Nanobody design against a Microcoleaceae TonB-dependent receptor

The target was a TonB-dependent receptor from Microcoleaceae, possibly just one domain of it.

Target sequence: MTFAAERSWNFEIGLESSWLDDRLGVNLAAFYNPVDDYQVVSFDPASLLPVEIVNADASISGFELEVRATPFDGFDITAGFGLTDASFIDYPDRPDLEGNALPFAPEFTYNLGLQYRSPSGIFGRIELAGLGTTFYEETNTLRQDPYAIVNARLGYEFDQYGVYLFANNLFDTEYTTFQFSSFGGTTIGLYGVPATFGIQFRARF

Starting nanobody (VHH, 115 residues): QVQLQESGGGLVQAGGSLRLSCAASGSIFGFYAMTWYRQAPGKQREWVATMNQLGVTLYASSVEGRFTLSRDNAKNTVYLQMNSLKPEDTAVYYCNLQSPRGNYWGQGTQVTVSS

Co-folded model of the target and the binder:
Amino acid sequence: MTFAAERSWNFEIGLESSWLDDRLGVNLAAFYNPVDDYQVVSFDPASLLPVEIVNADASISGFELEVRATPFDGFDITAGFGLTDASFIDYPDRPDLEGNALPFAPEFTYNLGLQYRSPSGIFGRIELAGLGTTFYEETNTLRQDPYAIVNARLGYEFDQYGVYLFANNLFDTEYTTFQFSSFGGTTIGLYGVPATFGIQFRARF
Amino acid sequence: QVQLQESGGGLVQAGGSLRLSCAASGSIFGFYAMTWYRQAPGKQREWVATMNQLGVTLYASSVEGRFTLSRDNAKNTVYLQMNSLKPEDTAVYYCNLQSPRGNYWGQGTQVTVSS
């Protein structure tokens, strides 16, 4: 059941494949998603008050690729790539915004996950996730340039227990989660989480 | 195709807490927003809280300060921690995912707060 104000259609063509006794999966999709009265909760950059975009139609189209592989027991690979064109198409009250990117809709995304779990209990995981340009508001004035985050985890698992060392945002990449304009026109950004490191203990009963 | 599964609903006394989960299964590589809605019997569906892909959270005034969104990216799961529950929070809670490939809804989970 959709919320009453937004109407959309989803058109998709795709291929889902599995190879080598499910040790390799490759999924592809191309999609087209026209939306009448697009509704995303957005922020007025000057006031930080939530605004609802009204009387705007949007189009979201693109391509996604997903790969999963298990080259040998205990070693798992996941990878993904998405490319999207998400933009305003018909915006009668603001025709100057037609063609602008939708807020909070990255132009592309990618990720890679490498994980190893040995029979002896050694565990390792590396994750990479990246985003393309993302705009924070409908005028496309405030943006986050492309960035990538790397996370890592190394541990030992035995019986129902586990001990892990971890790093989140291992390379301390700076990125913002939000930007706004203050009085006087100064741009102010809220930073994402910096590099963090720790130890985790886990027990399952 | 993406499917959403809500869990964590139930019966709780006023002042209590519940943690709702919305787990996405299937292939997703990104989303624009994950949103909780709720619908009480005989009422229109009401927006509760939203988290976008960049982690920006926004709450309805009726729940701000009591409800908290969080997520676990490794599990493709968003959580709604509901504290200080009131009888007026009684509703079916729905999870919604807006993504480039479509707009997905879960089946809903019942939350009942007794006085």

The site spanned strands and loops. At the outset it included an acidic pair, the target's Glu12 and Glu64, beside its Phe31, along with a largely nonpolar surface around its Phe43, Phe104 and Pro106. Residues are numbered sequentially along each chain, not by an antibody scheme. All structures and effects on binding were computed predictions, and none was measured. Each trial made replacements in the incumbent, the best design up to that point, and was compared with it.

Trial 1. Once L54A + R101G was in the sequence, predicted affinity was lower. Leu54 in CDR2 had rested on the target's Phe104, Thr134 and Tyr136, while Arg101 in CDR3 had formed salt bridges with its Glu12 and Glu64 and lain against its Phe31. The variant could not be placed reliably. Removing a hydrophobic contact and a charged anchor together probably left too little to hold it, and the starting design was kept.

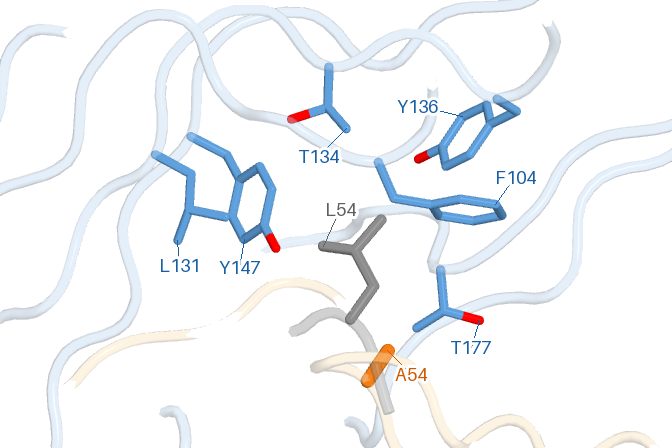
L54A near target Phe104, Thr134 and Tyr136, with the old side chain in gray, the new one in orange and target residues in blue. Each close-up shows one of several predicted models, with close polar atoms joined by dashes; the description keeps to bonds found in a majority of the models.

Trial 2. R101M + G102Y was evaluated, and this binder was predicted to bind more weakly than the incumbent. No dependable pose emerged. Methionine kept much of arginine's length but offered the target's glutamates neither charge nor a hydrogen-bond donor. Next door in CDR3, Gly102 had only grazed the target's Asn10 and Asn33, and tyrosine there may have crowded or stiffened the loop. Neither replacement was kept.

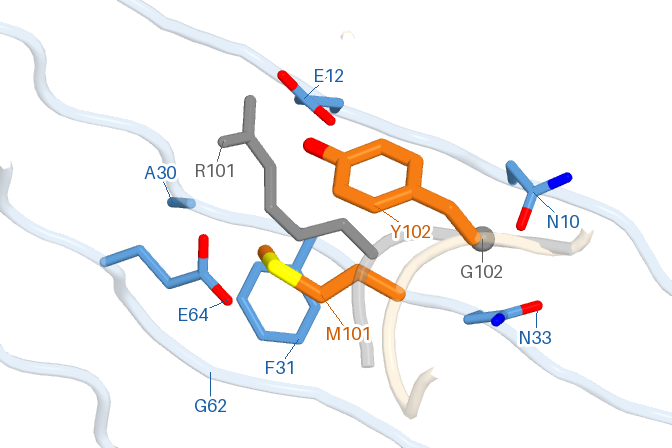
R101M + G102Y laid onto the earlier pose, near target Asn10, Glu12, Phe31, Asn33 and Glu64.

Trial 3. When F29W + R101H was put into the binder, predicted affinity rose sharply. The pose shifted. Phe29 in CDR1 had touched the target's Glu66, Gly80 and Asn111, whereas Trp29 met its Ala129. His101 replaced the salt bridges with hydrogen bonds to the target's Glu12 and Glu64 and stayed against its Phe31, a pairing that suits a compact, polar ring.

The binder's Ala33 now reached target Phe104, framework Trp47 reached target Phe43, and framework Tyr37 hydrogen-bonded to the backbone of target Val41. In exchange, the binder's Gln53 left target Pro106, and its Leu54 left target Phe104 and Thr134. The gain may have come from this broader reseating and could not be assigned to either replacement alone. The variant became the incumbent.

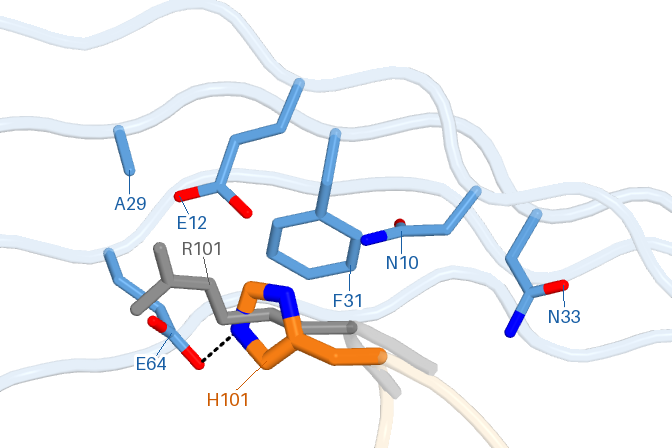
R101H near target Glu12, Phe31 and Glu64.

Trial 4. With W29F + V56Q, predicted binding went far down. Trp29 had contacted the target's Ala129, and Val56 in CDR2 had sat against its Tyr175 and Leu190. The variant had no well-defined position on the target. A smaller ring and a polar amide may together have given up nonpolar contact that this particular design relied on. The incumbent stayed.

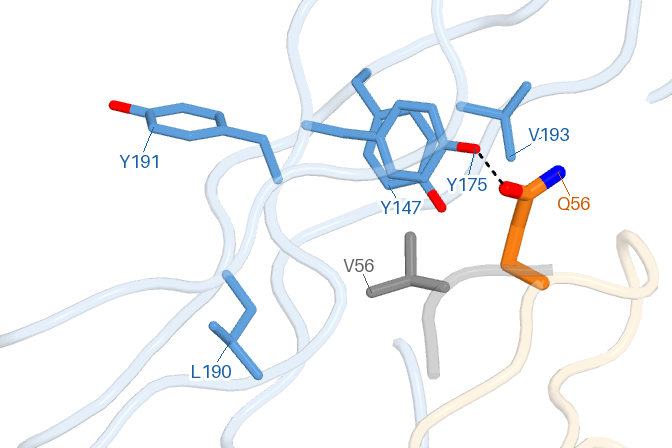
V56Q near target Tyr147, Tyr175 and Leu190.

Trial 5. Once L58K + H101K was in the sequence, affinity was predicted to be much lower, and no convincing complex formed. Leu58 in CDR2 had nestled among the target's Phe43, Phe104, Ile188 and Leu190, an unfavorable setting for a charge. Lys101 could in principle have paired with the target's glutamates, but it lacked the flat surface that histidine had presented to target Phe31. The pair was dropped.

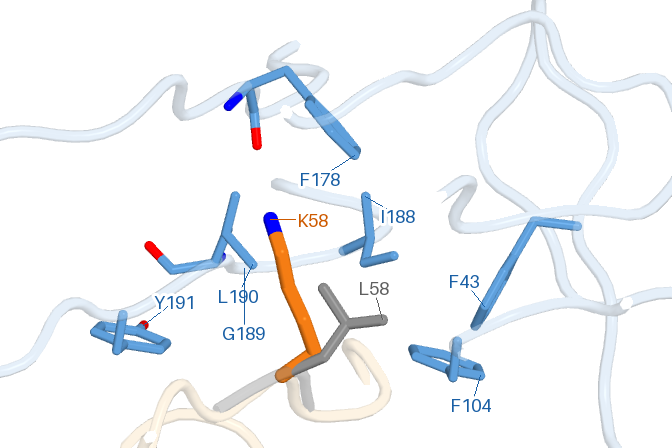
L58K laid onto the earlier pose, near target Phe43, Phe104, Ile188 and Leu190.

Trial 6. V56I + L58W was evaluated, and the binder was predicted to bind more strongly than the incumbent. Ile56 kept valine's contact with the target's Tyr175 and traded its Leu190 for its Tyr147. Trp58 stayed on target Phe104, left target Phe43, Ile188 and Leu190, and gained contact with target Tyr136 and a hydrogen bond to target Thr177. An indole offers both a broad face and a donor, which plausibly suited this aromatic patch with its polar edge. The binder's Tyr32 also gained a hydrogen bond to target Thr84, while its Ser61 left target Thr187. Both replacements were carried forward.

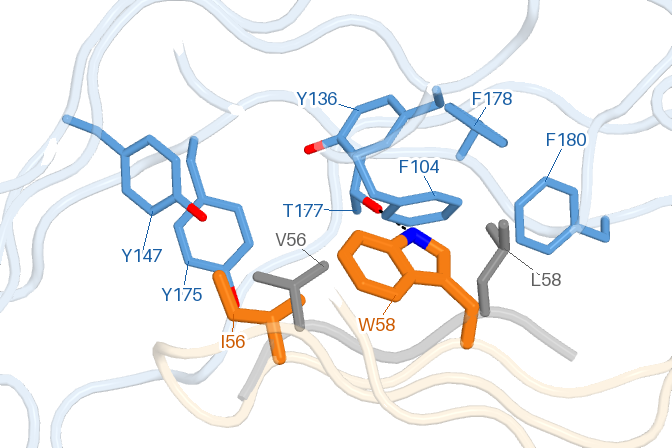
V56I + L58W near target Phe104, Tyr136, Tyr147, Tyr175 and Thr177.

Trial 7. When Y32L + H101Y went into the binder, predicted affinity fell steeply. Tyr32 in CDR1 had covered the target's Phe104, Ala105 and Pro106 while bonding to its Thr84. His101 had lain against the target's Phe31 and Glu64, hydrogen-bonding to the latter and, through backbone, to its Asn33. No reliable pose remained. Leucine gave up the ring at 32, and tyrosine may have been too bulky to reproduce histidine's geometry at 101. The incumbent was retained.

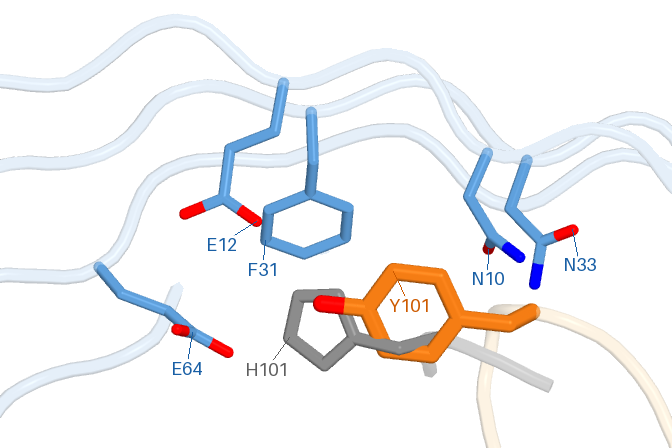
H101Y laid onto the earlier pose, near target Phe31, Asn33 and Glu64.

Trial 8. For Y32D + Q53D + Y59I, computed binding dropped a long way, and the binder's placement became uncertain. The aspartates brought charge to mostly nonpolar surfaces: the target's Phe104 to Pro106 stretch under Tyr32, and its Leu131 beside Gln53 in CDR2. Shielding carboxylates from water there would probably be costly. Tyr59, also in CDR2, had merely brushed target Phe180, making its replacement a less obvious cause. None was kept.

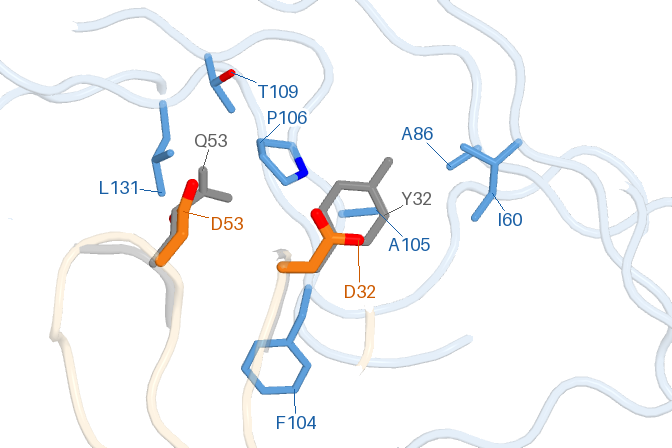
Y32D + Q53D laid onto the earlier pose, near target Phe104, Ala105, Pro106 and Leu131.

Trial 9. Once Y32K + I56M was in the sequence, expected affinity was far lower, with no trustworthy pose. Lysine put a flexible, charged chain where Tyr32 had covered the target's Phe104 to Pro106. Like trials 7 and 8, this suggested a need for a ring at 32, although each had other replacements too. Methionine remained hydrophobic but altered the shape that Ile56 had presented to the target's Tyr147 and Tyr175. The incumbent held.

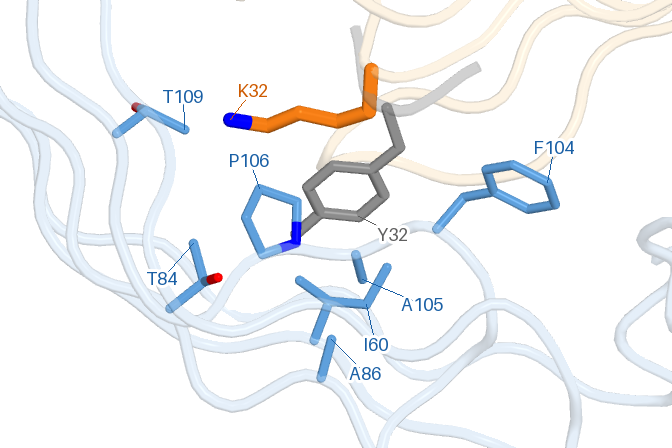
Y32K laid onto the earlier pose, near target Thr84, Phe104, Ala105 and Pro106.

Trial 10. W29F + Q98H was evaluated, and this binder was modelled as binding much more weakly than the incumbent. Trp29 had by now been touching the target's Asn111. Gln98 in CDR3 had been more deeply engaged, lying against the target's Tyr38 and Val40 and hydrogen-bonding to its Tyr38 and the backbone of its Pro103. The variant found no settled pose, perhaps because a rigid imidazole could not reach the partners of the flexible amide. It was set aside.

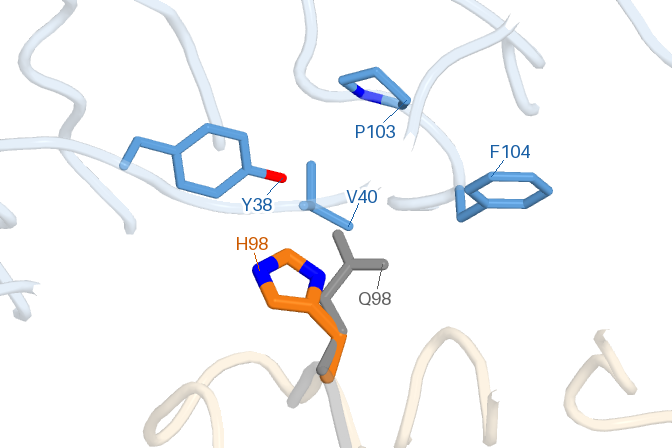
Q98H near target Tyr38, Val40 and Pro103.

Trial 11. When T50V + Y59F was introduced, predicted affinity fell. Each CDR2 replacement removed a hydroxyl. Val50 touched the target's Phe104 as threonine had, and Phe59 lost tyrosine's marginal contact with its Phe180. The clearer losses were nearby: the hydrogen bonds from binder Asn52 to target Tyr147 and from binder Trp58 to target Thr177, and the contact of binder Leu54 with target Ile149. The hydroxyls may have helped position CDR2, so the cost could have been indirect. The incumbent was unchanged.

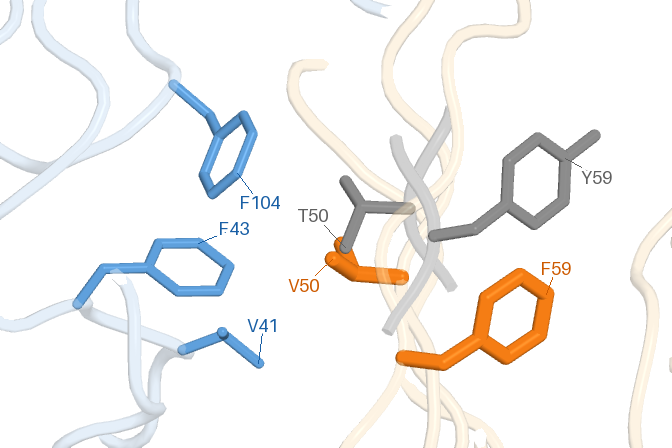
T50V + Y59F, with target Val41, Phe43 and Phe104.

Trial 12. With W29F + Y32F + H101R, modelled binding went down. Phe29 made no steady contact where Trp29 had met the target's Asn111. Phe32 still covered the target's Phe104 to Pro106 and touched its Thr84, but could not hydrogen-bond to it. Arg101 restored the salt bridges to target Glu12 and Glu64 and stayed on target Phe31, without histidine's backbone bond to target Asn33.

The framework also moved. Its Tyr37 and Arg45 gained contact with target Ile53, but Tyr37 traded its backbone bond to target Val41 for simple contact, Arg45 lost a salt bridge to target Glu52, and Trp47 left target Phe180. The restored charge pairing apparently did not offset the losses, and the variant was not kept.

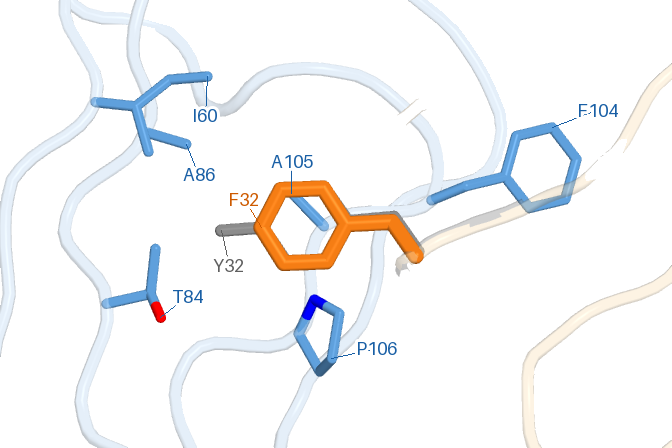
Y32F near target Thr84, Phe104, Ala105 and Pro106.

Trial 13. Once L54R + I56D + S99A was in the sequence, predicted affinity was far lower, and the complex could not be modelled with confidence. Leu54 had been surrounded by the target's Ala129, Leu131, Tyr147 and Ile149, with Ile56 against its Tyr147 and Tyr175. Introducing charges into this largely hydrophobic region was the likeliest cause, since Ser99 in CDR3 had only skimmed target Ile60. The incumbent remained.

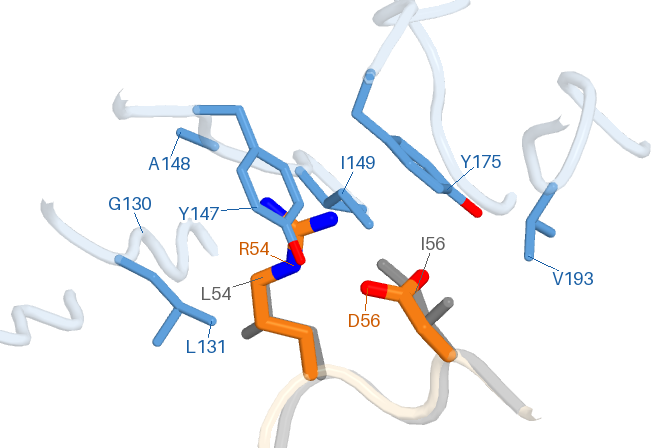
L54R + I56D laid onto the earlier pose, near target Leu131, Tyr147, Ile149 and Tyr175.

Trial 14. W29F + Y32W + I56Q was evaluated, and this binder was predicted to bind more strongly than the incumbent. Trp32 gave up tyrosine's hydrogen bond to target Thr84 and its contact with target Phe104, but spread across the target's Ile60, Thr84, Ala86, Ala105 and Pro106. Gln56 stayed against target Tyr175 and hydrogen-bonded to target Tyr147, which Ile56 had only touched. Phe29 again had no steady partner, so tryptophan at 29 was evidently dispensable here.

The same residues at 29 and 56 had fared very poorly in trial 4, alongside Tyr32 and Leu58. Their value therefore seemed to depend on context, with Trp32 and Trp58 perhaps securing a pose in which the amide found a partner. All three replacements were carried forward.

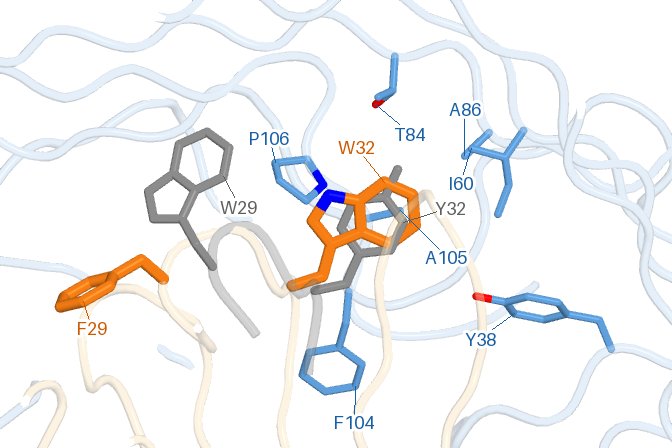
Y32W + W29F, with target Ile60, Thr84, Ala86, Ala105 and Pro106.

Trial 15. When A33Y + W58L was put into the binder, expected affinity fell heavily, and no stable placement was found. Ala33 in CDR1 had sat directly against the target's Phe104, probably leaving little room for tyrosine. Leucine at 58 had been tolerated in earlier designs, but could not supply tryptophan's bond to target Thr177 or its broad face toward target Phe104 and Tyr136. Both replacements were discarded.

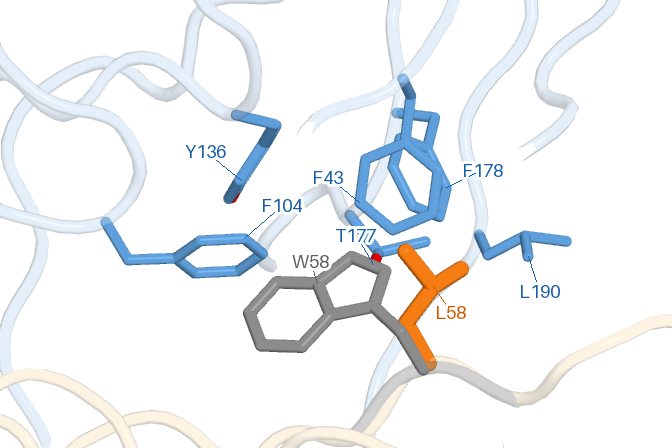
W58L laid onto the earlier pose, near target Phe104, Tyr136 and Thr177.

Trial 16. For L54I + S99Q, predicted binding went down. Ile54 kept leucine's contacts with the target's Leu131, Tyr147 and Ile149 but lost its Ala129 and Gly130, and the binder's Asn52 lost its hydrogen bond to target Tyr147. Gln99 only skimmed target Ile60, as serine had. This suggested that shape mattered at 54, with a side chain branched nearer the backbone fitting less well. The incumbent stood.

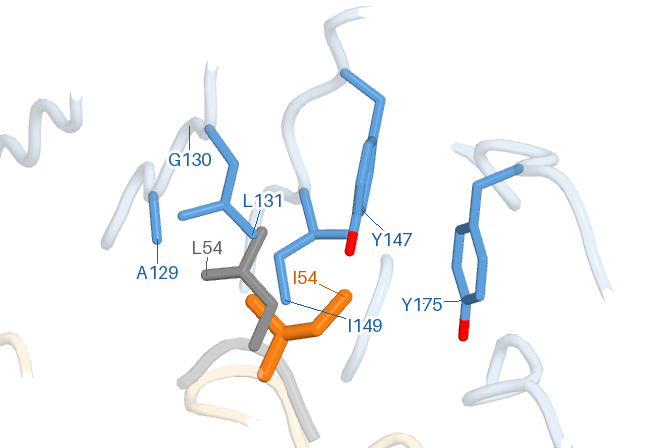
L54I near target Ala129, Gly130, Leu131, Tyr147 and Ile149.

The best design overall came from trial 14. It differed from the start by Y32W + V56Q + L58W + R101H, was predicted to bind far better, and had a confidently modelled interface.

Final sequence: QVQLQESGGGLVQAGGSLRLSCAASGSIFGFWAMTWYRQAPGKQREWVATMNQLGQTWYASSVEGRFTLSRDNAKNTVYLQMNSLKPEDTAVYYCNLQSPHGNYWGQGTQVTVSS

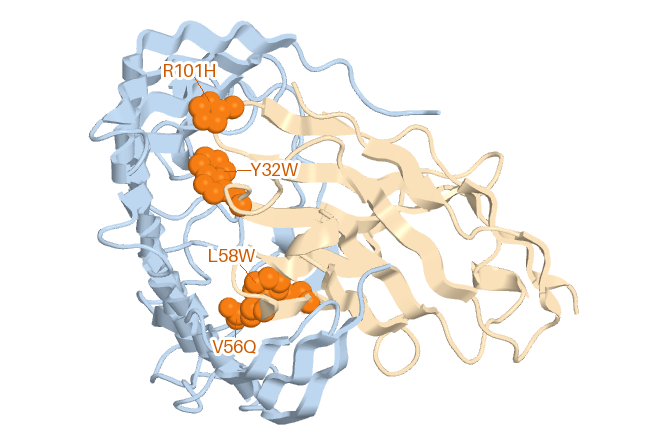
The whole final complex, with the target in pale blue, the binder in pale orange and the side chains that differ from the start as orange spheres.

For this target, the predictions favored large aromatic side chains at binder positions 32 and 58: tryptophan over the target's Ile60, Ala86 and Pro106, and tryptophan against its Phe104 and Tyr136 with a bond to its Thr177. They favored a small residue at 33 facing target Phe104, and leucine at 54 among target Leu131, Tyr147 and Ile149. Polar groups did well where they had specific partners: binder Asn52 and, in the final context, Gln56 at target Tyr147; Gln98 at target Tyr38 and the Pro103 backbone; and His101 beside target Phe31 and Glu64. The framework also carried the interface, with Tyr37 and Trp47 at the target's Val41 to Pro50 region, and Gln39, Arg45, Tyr94 and Trp105 at its N-terminus.

The predictions argued against charges at 32, 53, 54, 56 and 58, loss of the ring at 32, added bulk at 33, and removal of the hydroxyls at 50 and 59 together. Every trial combined replacements, so these preferences remained inferences rather than isolated effects.